# An antibody Fv against a Spiroplasma KH domain-containing protein

The antibody covers two helical stretches and the short, lysine-rich loop between them on a KH domain-containing protein from an unclassified Spiroplasma. All structures and binding effects described here are computed predictions, not measurements.

Target sequence: MMNYINTVKILISPIVKDINNIQIRMLNENDNELEILIMTSDSDLARLIGKKGLIIDSICRLVNVKASREQKRIKVSLEAFNE

Starting Fv: VH: EVQLQQFGAELVKPGASVKISCKASGYTFALYDIDWVKQSHGKSLEWIGDIFPFDGDTVYNQKFKGKATLTVDKSSSTAYMELRSLTSEDTAIYYCARSGRNGMYHWGQGTSVTVSS VL: DIVMTQSPSSLSVSAGEKVTMSCKSSQSLYDSDYGENYLAWYQQKPGQPPKLLISGASTRASGVPDRFTGSGSGTDFTLTISSVQAEDLAVYYCQNLYKSPYTFGAGTKLELK

In silico complex, binder last:
Amino acid sequence: MMNYINTVKILISPIVKDINNIQIRMLNENDNELEILIMTSDSDLARLIGKKGLIIDSICRLVNVKASREQKRIKVSLEAFNE
Amino acid sequence: EVQLQQFGAELVKPGASVKISCKASGYTFALYDIDWVKQSHGKSLEWIGDIFPFDGDTVYNQKFKGKATLTVDKSSSTAYMELRSLTSEDTAIYYCARSGRNGMYHWGQGTSVTVSS
Amino acid sequence: DIVMTQSPSSLSVSAGEKVTMSCKSSQSLYDSDYGENYLAWYQQKPGQPPKLLISGASTRASGVPDRFTGSGSGTDFTLTISSVQAEDLAVYYCQNLYKSPYTFGAGTKLELK
């Protein structure tokens, strides 16, 4: 069984400063599509996006390499707390 | 909607400096790079550099190092470009744009800088 | 620096005709790790800032009509307009997004007869 939330947590842990104050939730679940939401502080949101969006682009690609082996597509969304 | 507001014209003398602004609205300013682009009269586009407002990380085209300085003021959601030691070759329209990995998605209307004696 | 070479410098065509223009880079813009080409196309109408048309060599930006098609990979890229319309009068630029400095081509000017 694939644990995409744990995969996302592993990928973002070295990037953020406060992993214990980050929530990762599954939002939309269809047969072949999943949406994962990462909720974080404003500063950790900027770290996850990165200059030119390079960090979030890489996270999405790595998660979807794993997901494609199970014929799934994953959308990763980012939000700041207090939004 | 995302907007980048630039003011239309600056007339300056050779040797002077000019600081042009780019005020962003409609999104969280700290999260996305601002790029600056020069367009000389009727000519191609030249990439000057970019700045990531979160931490001020800035990359310059080597051609513009020493000419251009990019800064941001996060509290006013405004990016700035200062051009120094102006010559007639600096006469151009200067655009700011919000960018991501795949291109420059939102552009300001441009500031026309004219350098004349 | 990656040099971007566009051809032709100008085109004059009748409305309804198919237009093809070329963009060649001095280095490959293909990233094999991600399987993507870091090439964008822009349209600049008279008196306006550039507008993004195509990202990733082939992906149309939001609101761009499907008569605009980007293709190619590596060093050779093509923008095609399948049936030119009057509002397509503009200069078209390609841009390297693979490596800083993110250089532009000199542009292809599209004129209608």
């Amino acid at each position: 069984m694939m644990n995409y939330i744990n995969t996302v947590k592993i990928l973002i842990s070295p990037i953020v400063k406060d992993i214990n104050n980050i929530q990762i939730r599954m939002l939309n679940e269809n047969d072949n599509e999943l949406e994962i939401l990462i909720m974080t502080s404003d500063s950790d949101l900027a770290r996850l996006i990165g200059k030119k969006g390079l960090i979030i682009d890489s996270i999405c690609r790595l998660v979807n390499v794993k997901a494609s082996r199970e014929q799934k597509r994953i959308k990763v969304s980012l939000e700041a707390f207090n939004e | 909607e995302v907007q980048l507001q630039q003011f239309g014209a600056e007339l300056v003398k050779p040797g002077a400096s000019v600081k042009i602004s780019c005020k962003a609205s409609g999104y969280t300013f700290a999260l996305y790079d601002i790029d600056w682009v020069k367009q000389s009269h009727g000519k191609s586009l030249e990439w000057i550099g970019d700045i990531f407002p979160f931490d001020g990380d800035t990359v310059y085209n080597q051609k513009f190092k020493g000419k251009a300085t990019l800064t941001v003021d996060k509290s006013s959601s405004t990016a700035y470009m200062e051009l120094r030691s102006l010559t007639s070759e600096d006469t151009a329209i200067y655009y700011c744009a919000r960018s991501g990995r795949n291109g420059m998605y939102h552009w300001g209307q441009g500031t026309s800088v004219t350098v004349s004696s | 620096d990656i040099v971007m070479t566009q051809s032709p410098s100008s085109l004059s065509v009748s409305a309804g005709e198919k237009v093809t223009m070329s963009c060649k880079s001095s280095q490959s813009l293909y990233d094999s790790d991600y399987g993507e080409n870091y090439l964008a196309w822009y349209q600049q109408k008279p008196g306006q800032p550039p507008k993004l048309l195509i990202s990733g060599a082939s992906t149309r930006a939001s609101g761009v009509p499907d008569r605009f098609t980007g293709s190619g990979s590596g060093t050779d890229f093509t923008l095609t307009i399948s049936s030119v319309q009057a509002e397509d009068l503009a200069v078209y630029y390609c841009q390297n997004l693979y490596k800083s400095p993110y250089t532009f081509g000199a542009g292809t000017k599209l004129e209608l007869k």

Binder residues are labeled HC (heavy chain) or LC (light chain) and numbered sequentially along each chain; unlabeled residues are the target's.

Initially, HC Asp33, HC Asp35 and HC Asp50 form salt bridges with the target loop's Lys51 and Lys52. HC Leu31 and HC Phe54 rest on the helix around Ala46, while LC Tyr34 meets Arg61 on the other helix.

## Design 1

Tyrosine in place of HC Arg101 is predicted to diminish binding. The arginine, in CDR-H3, lies against target Leu54 and shares a backbone hydrogen bond with Lys52. The mutant cannot be placed confidently, but a rigid ring may fit here less well than a flexible chain.

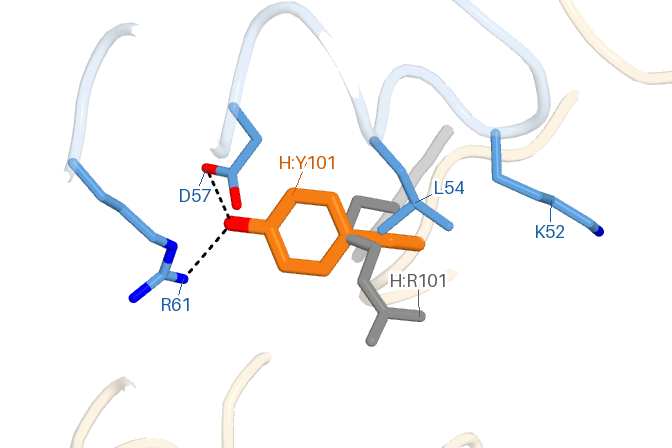
Tyrosine (new, orange) in place of HC Arg101 (old, gray), with target Lys52, Leu54, Asp57 and Arg61 in blue. Each close-up shows one of several predicted models, with close polar atoms joined by dashes; the description keeps to bonds found in a majority of the models.

## Design 2

With phenylalanine in place of HC Leu31, asparagine in place of HC Asp35 and tyrosine in place of HC Phe54, the Fv is far less likely to bind, by the model. No reliable pose emerges. Neutralizing the aspartate would remove a salt bridge to Lys52, while the other mutations enlarge side chains flanking Ala46; any could be responsible.

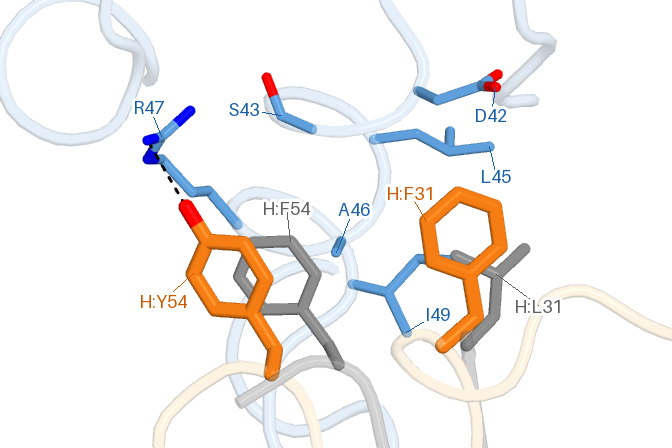
Phenylalanine at HC 31 and tyrosine at HC 54, with target Leu45, Ala46, Arg47 and Ile49.

## Design 3

Tryptophan in place of HC Phe52, methionine in place of HC Phe54 and leucine in place of LC Glu36 are together computed to be strongly unfavorable. The two CDR-H2 rings cover target Gly50, Lys51 and the preceding helix, whereas the glutamate has no stable contact. Disturbed packing is plausible, though the new arrangement is uncertain.

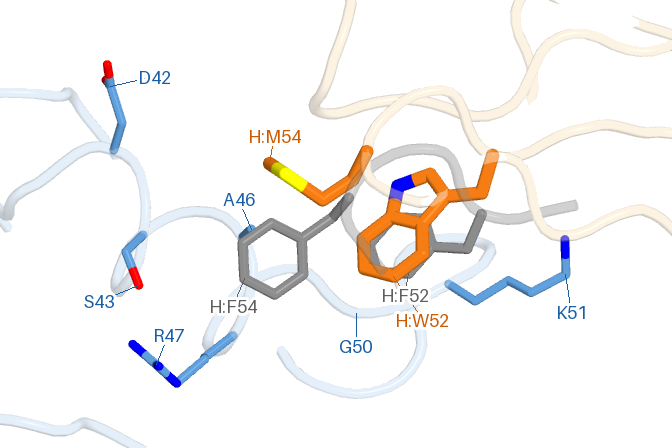
Tryptophan at HC 52 and methionine at HC 54, with target Ala46, Arg47, Gly50 and Lys51.

## Design 4

Glycine in place of HC Asp33 is predicted to diminish binding sharply. This CDR-H1 aspartate forms a salt bridge with Lys51 and hydrogen-bonds to the Lys52 backbone. Glycine has no side chain for either job, which probably explains why the model finds no convincing complex.

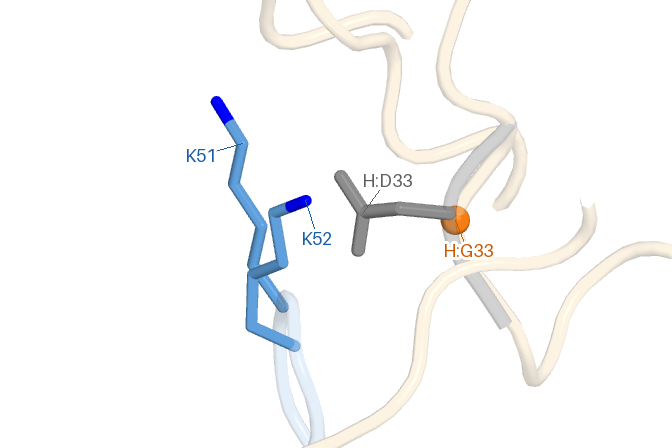
Glycine at HC 33, with target Lys51 and Lys52.

## Design 5

Combining serine in place of HC Phe52, proline in place of HC Ser99 and leucine in place of LC Tyr34 is computed to be highly unfavorable. The mutations remove, respectively, a ring against Gly50 and Lys51, a hydrogen-bond partner for Lys52 and a ring against Arg61. The pose is unresolved, and their effects cannot be separated.

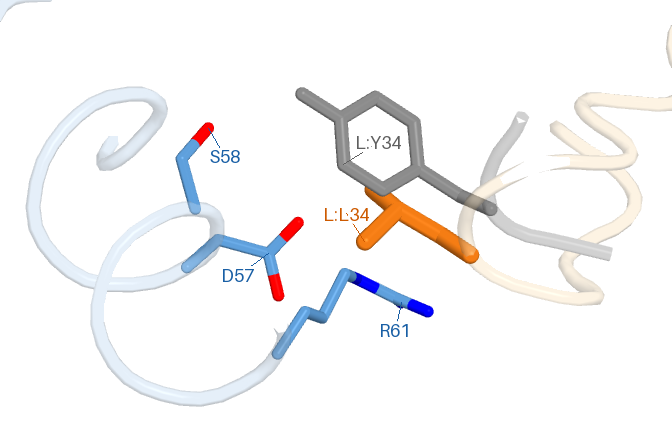
Overlay of leucine and tyrosine at LC 34, with target Asp57, Ser58 and Arg61.

## Design 6

Phenylalanine in place of LC Tyr34 is predicted to boost binding. This CDR-L1 ring keeps its contact with Arg61 and now also touches target Asp57 and Cys60. Losing the hydroxyl may let it settle closer to the helix. The mutation is carried forward in the best design so far.

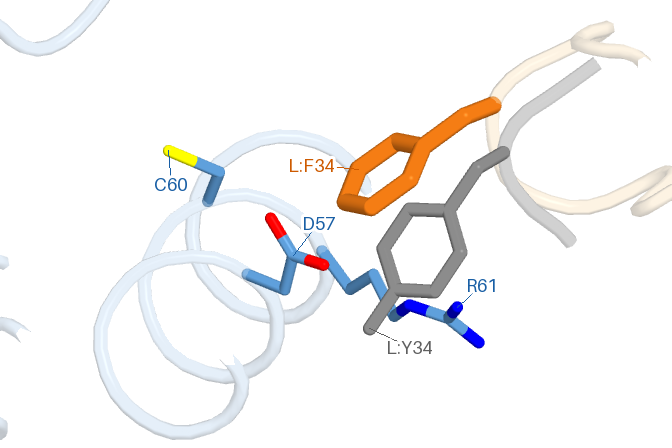
Overlay of phenylalanine and tyrosine at LC 34, with target Asp57, Cys60 and Arg61.

## Design 7

This design puts glutamine in place of HC Asp33, arginine in place of HC Phe52, and serine in place of both HC Asp57 and LC Asp31. By the model, it is much less likely to bind. In the best design so far, the three HC residues contact Lys51, and LC Asp31 pairs with Arg61. No dependable pose results, but removing three negative charges and adding a positive one likely suits this basic surface poorly.

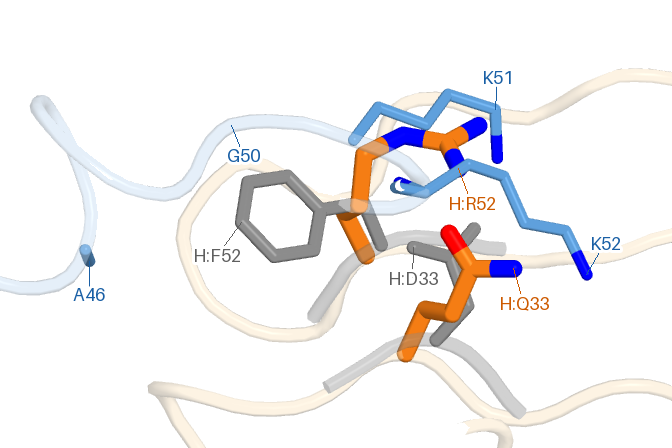
Overlay showing arginine at HC 52 and glutamine at HC 33, with target Gly50, Lys51 and Lys52.

## Design 8

Leucine in place of HC Asp35, serine in place of LC Asp33 and tryptophan in place of LC Phe34 are predicted to diminish binding greatly. The aspartates form salt bridges with Lys52 and Arg61, respectively, which neither replacement can make. Tryptophan might also crowd the helix, though there is no trustworthy structure to check.

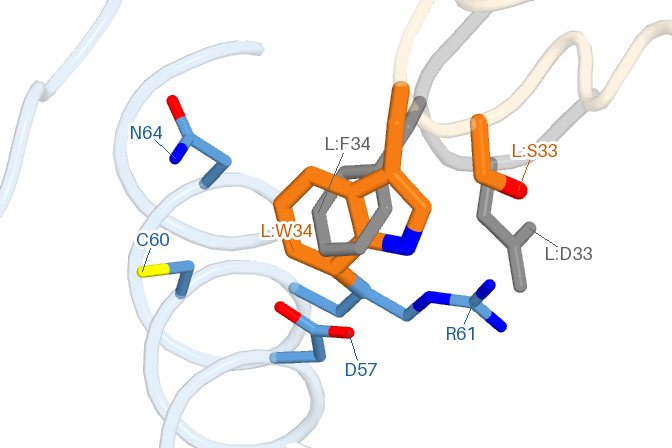
Tryptophan at LC 34 and serine at LC 33, with target Asp57, Cys60, Arg61 and Asn64.

## Design 9

Asparagine in place of both HC Asp33 and HC Asp50, proline in place of LC Tyr38 and arginine in place of LC Tyr102 are computed to be very unfavorable. The aspartates engage the loop lysines, LC Tyr102 rests against Lys52, and LC Tyr38 grazes target Asp57 and Arg61. The mutant's placement is unclear; a more positive environment for the lysines is a likely cause.

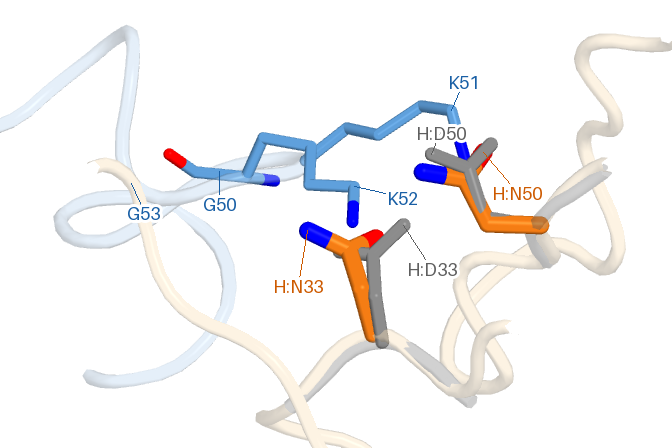
Overlay showing asparagines at HC 33 and HC 50, with target Gly50 through Gly53.

## Design 10

With tyrosine in place of HC Asp33, the model rates the Fv far less likely to bind. It settles on no clear pose. A neutral ring cannot reproduce the salt bridge to Lys51, and since tiny glycine also fares badly, the missing carboxylate seems a better explanation than size.

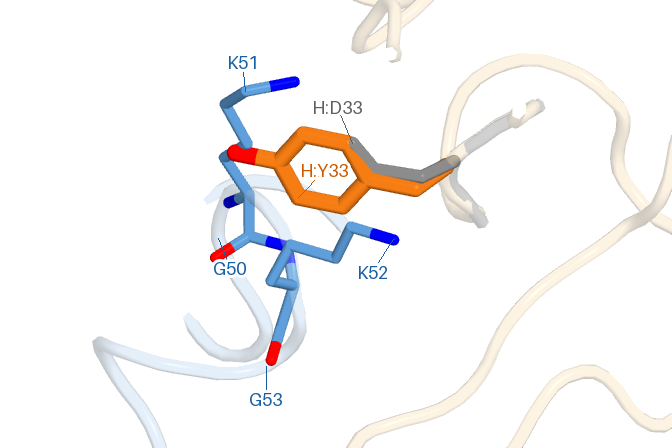
Overlay of tyrosine and aspartate at HC 33, with target Gly50 through Gly53.

## Design 11

Leucine in place of HC Phe54 is predicted to diminish binding severely. The phenylalanine lies across target Ser43, Ala46 and Arg47, and the mutant has no confidently modeled position. Leucine is also hydrophobic, so the ring's broad, flat shape may be what matters.

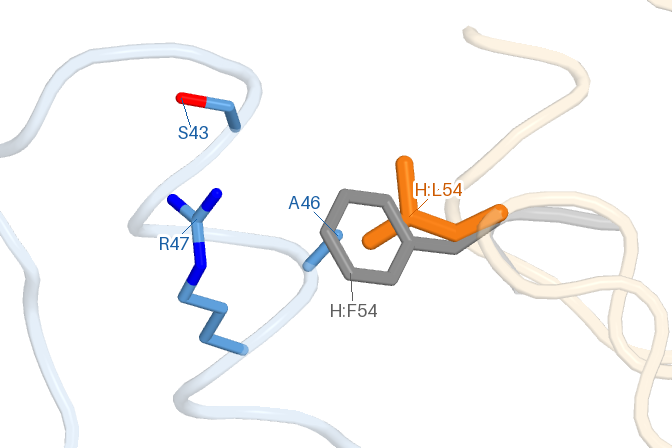
Overlay of leucine and phenylalanine at HC 54, with target Ser43, Ala46 and Arg47.

## Design 12

Introducing valine in place of HC Leu31, tryptophan in place of HC Asp33 and histidine in place of LC Phe34 is computed to be strongly unfavorable. The mutations alter side chains touching both helices and remove a charged partner of Lys51, leaving the pose undetermined. Designs 4 and 10 suggest that losing the aspartate could suffice.

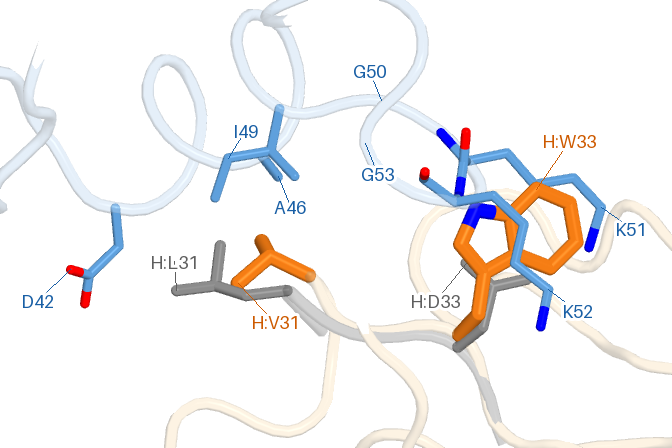
Overlay showing tryptophan at HC 33 and valine at HC 31, with target Ala46, Ile49, Lys51 and Lys52.

## Design 13

Isoleucine in place of HC Ala30, tyrosine in place of HC Leu31 and threonine in place of HC Gly100 are predicted to boost binding greatly. The tyrosine retains leucine's packing against Leu45, Ala46 and Ile49 and adds a hydrogen bond to Asp42. Isoleucine reaches Ala46 and threonine brushes Lys52, both from positions previously without stable contacts.

Elsewhere, salt bridges disappear between HC Arg101 and target Asp57, and from LC Asp31 and LC Asp33 to Arg61. Backbone hydrogen bonds form from HC Arg101 to Lys52 and from LC Asp33 to Arg61. Fuller coverage of the Ala46 helix may outweigh the losses, though no single mutation can be credited. All three enter the best design so far.

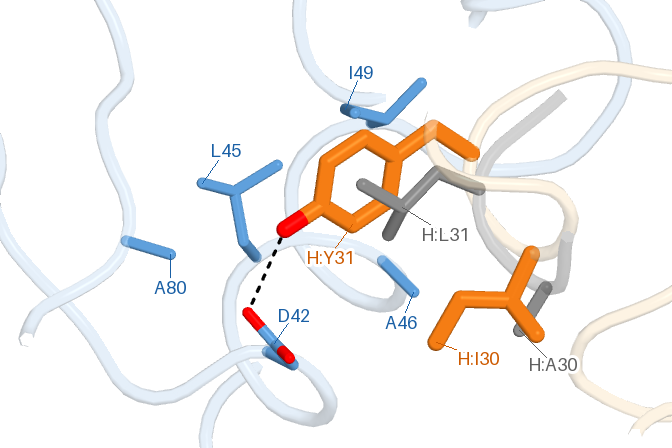
Tyrosine at HC 31 and isoleucine at HC 30, with target Asp42, Leu45, Ala46 and Ile49.

## Design 14

Proline in place of LC Ser100 is computed to be roughly neutral. Neither residue makes lasting contact with the target from this CDR-L3 position, and the best design so far keeps serine.

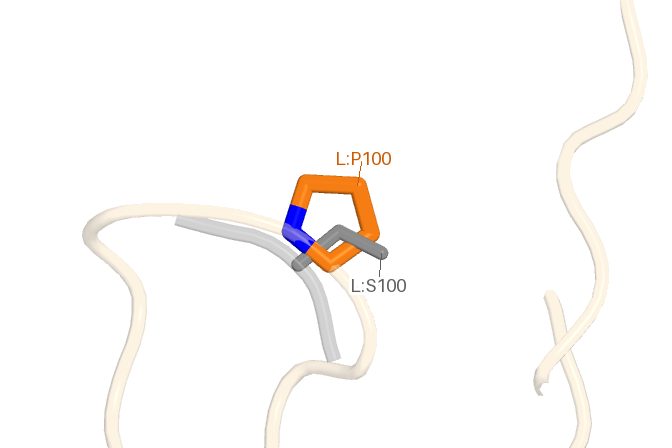
Proline at LC 100, with no target residue near enough to draw.

## Design 15

With lysine in place of HC Asp33, glycine in place of HC Asp50 and tyrosine in place of LC Phe34, the Fv is much less likely to bind, by the model. Two acidic partners of the loop lysines are gone, and the added lysine may repel Lys51, although no firm pose shows this. The tyrosine also reverses Design 6.

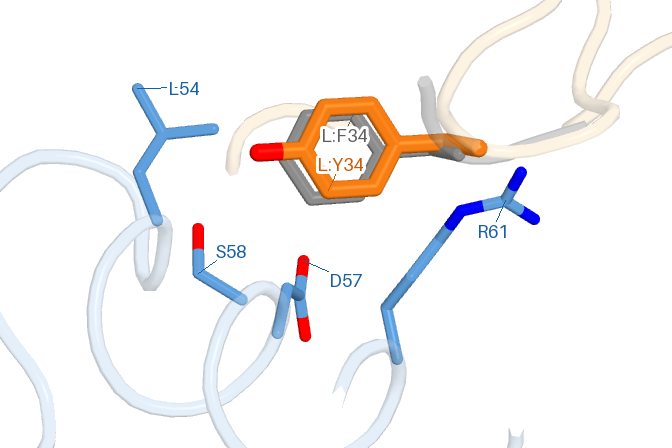
Overlay of tyrosine and phenylalanine at LC 34, with target Leu54, Asp57, Ser58 and Arg61.

## Design 16

Phenylalanine in place of LC Asp33, serine in place of LC Tyr38, isoleucine in place of LC Tyr98 and proline in place of LC Ser100 are together computed to be favorable. LC Phe33 keeps the backbone hydrogen bond to Arg61 and adds packing against Ser58, Arg61 and Leu62. The other three positions have no stable contacts before or after.

Meanwhile, HC Arg101 regains its salt bridge to target Asp57, LC Phe34 reaches Leu54, and HC Val59 loses contact with Lys51. The new ring plausibly explains the gain, but it is not tested alone. All four mutations are kept.

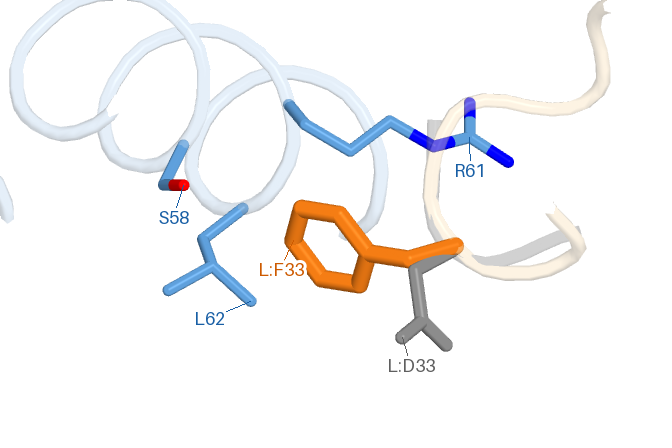
Phenylalanine at LC 33, with target Ser58, Arg61 and Leu62.

## What this target wants from a binder

Design 16, which includes the mutations of Designs 6 and 13, is the best overall and is predicted to be far more likely to bind than the starting Fv.

Final Fv: VH: EVQLQQFGAELVKPGASVKISCKASGYTFIYYDIDWVKQSHGKSLEWIGDIFPFDGDTVYNQKFKGKATLTVDKSSSTAYMELRSLTSEDTAIYYCARSTRNGMYHWGQGTSVTVSS VL: DIVMTQSPSSLSVSAGEKVTMSCKSSQSLYDSFFGENSLAWYQQKPGQPPKLLISGASTRASGVPDRFTGSGSGTDFTLTISSVQAEDLAVYYCQNLIKPPYTFGAGTKLELK

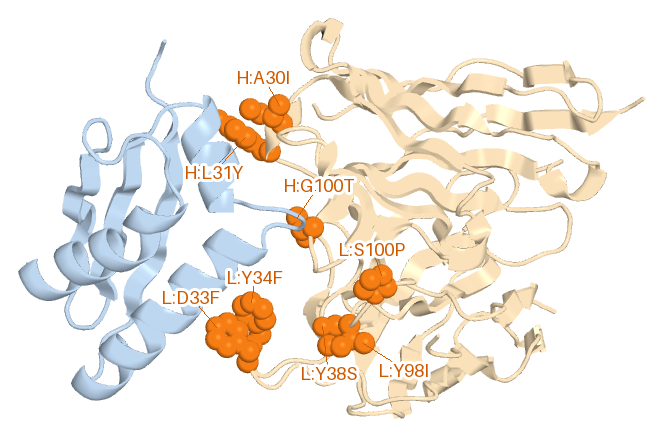
The final complex, with the target pale blue, the binder pale orange and side chains that differ from the start as orange spheres.

The predictions favor an acidic center around target Lys51 and Lys52, built from HC Asp33, HC Asp35 and HC Asp50, with support from HC Phe52, HC Asp57 and HC Ser99. The evidence is clearest for HC Asp33, since the others change only in combinations. Nearby, arginine is preferred to tyrosine at HC 101.

On the flanking helices, they favor aromatic rings: HC Tyr31 and HC Phe54, joined by HC Ile30, around Ala46, and LC Phe33 and LC Phe34 around Arg61. Single mutations support phenylalanine over leucine at HC 54 and over tyrosine at LC 34. The predictions argue against giving up those rings, removing the carboxylates that face the lysines, or adding positive charge beside them.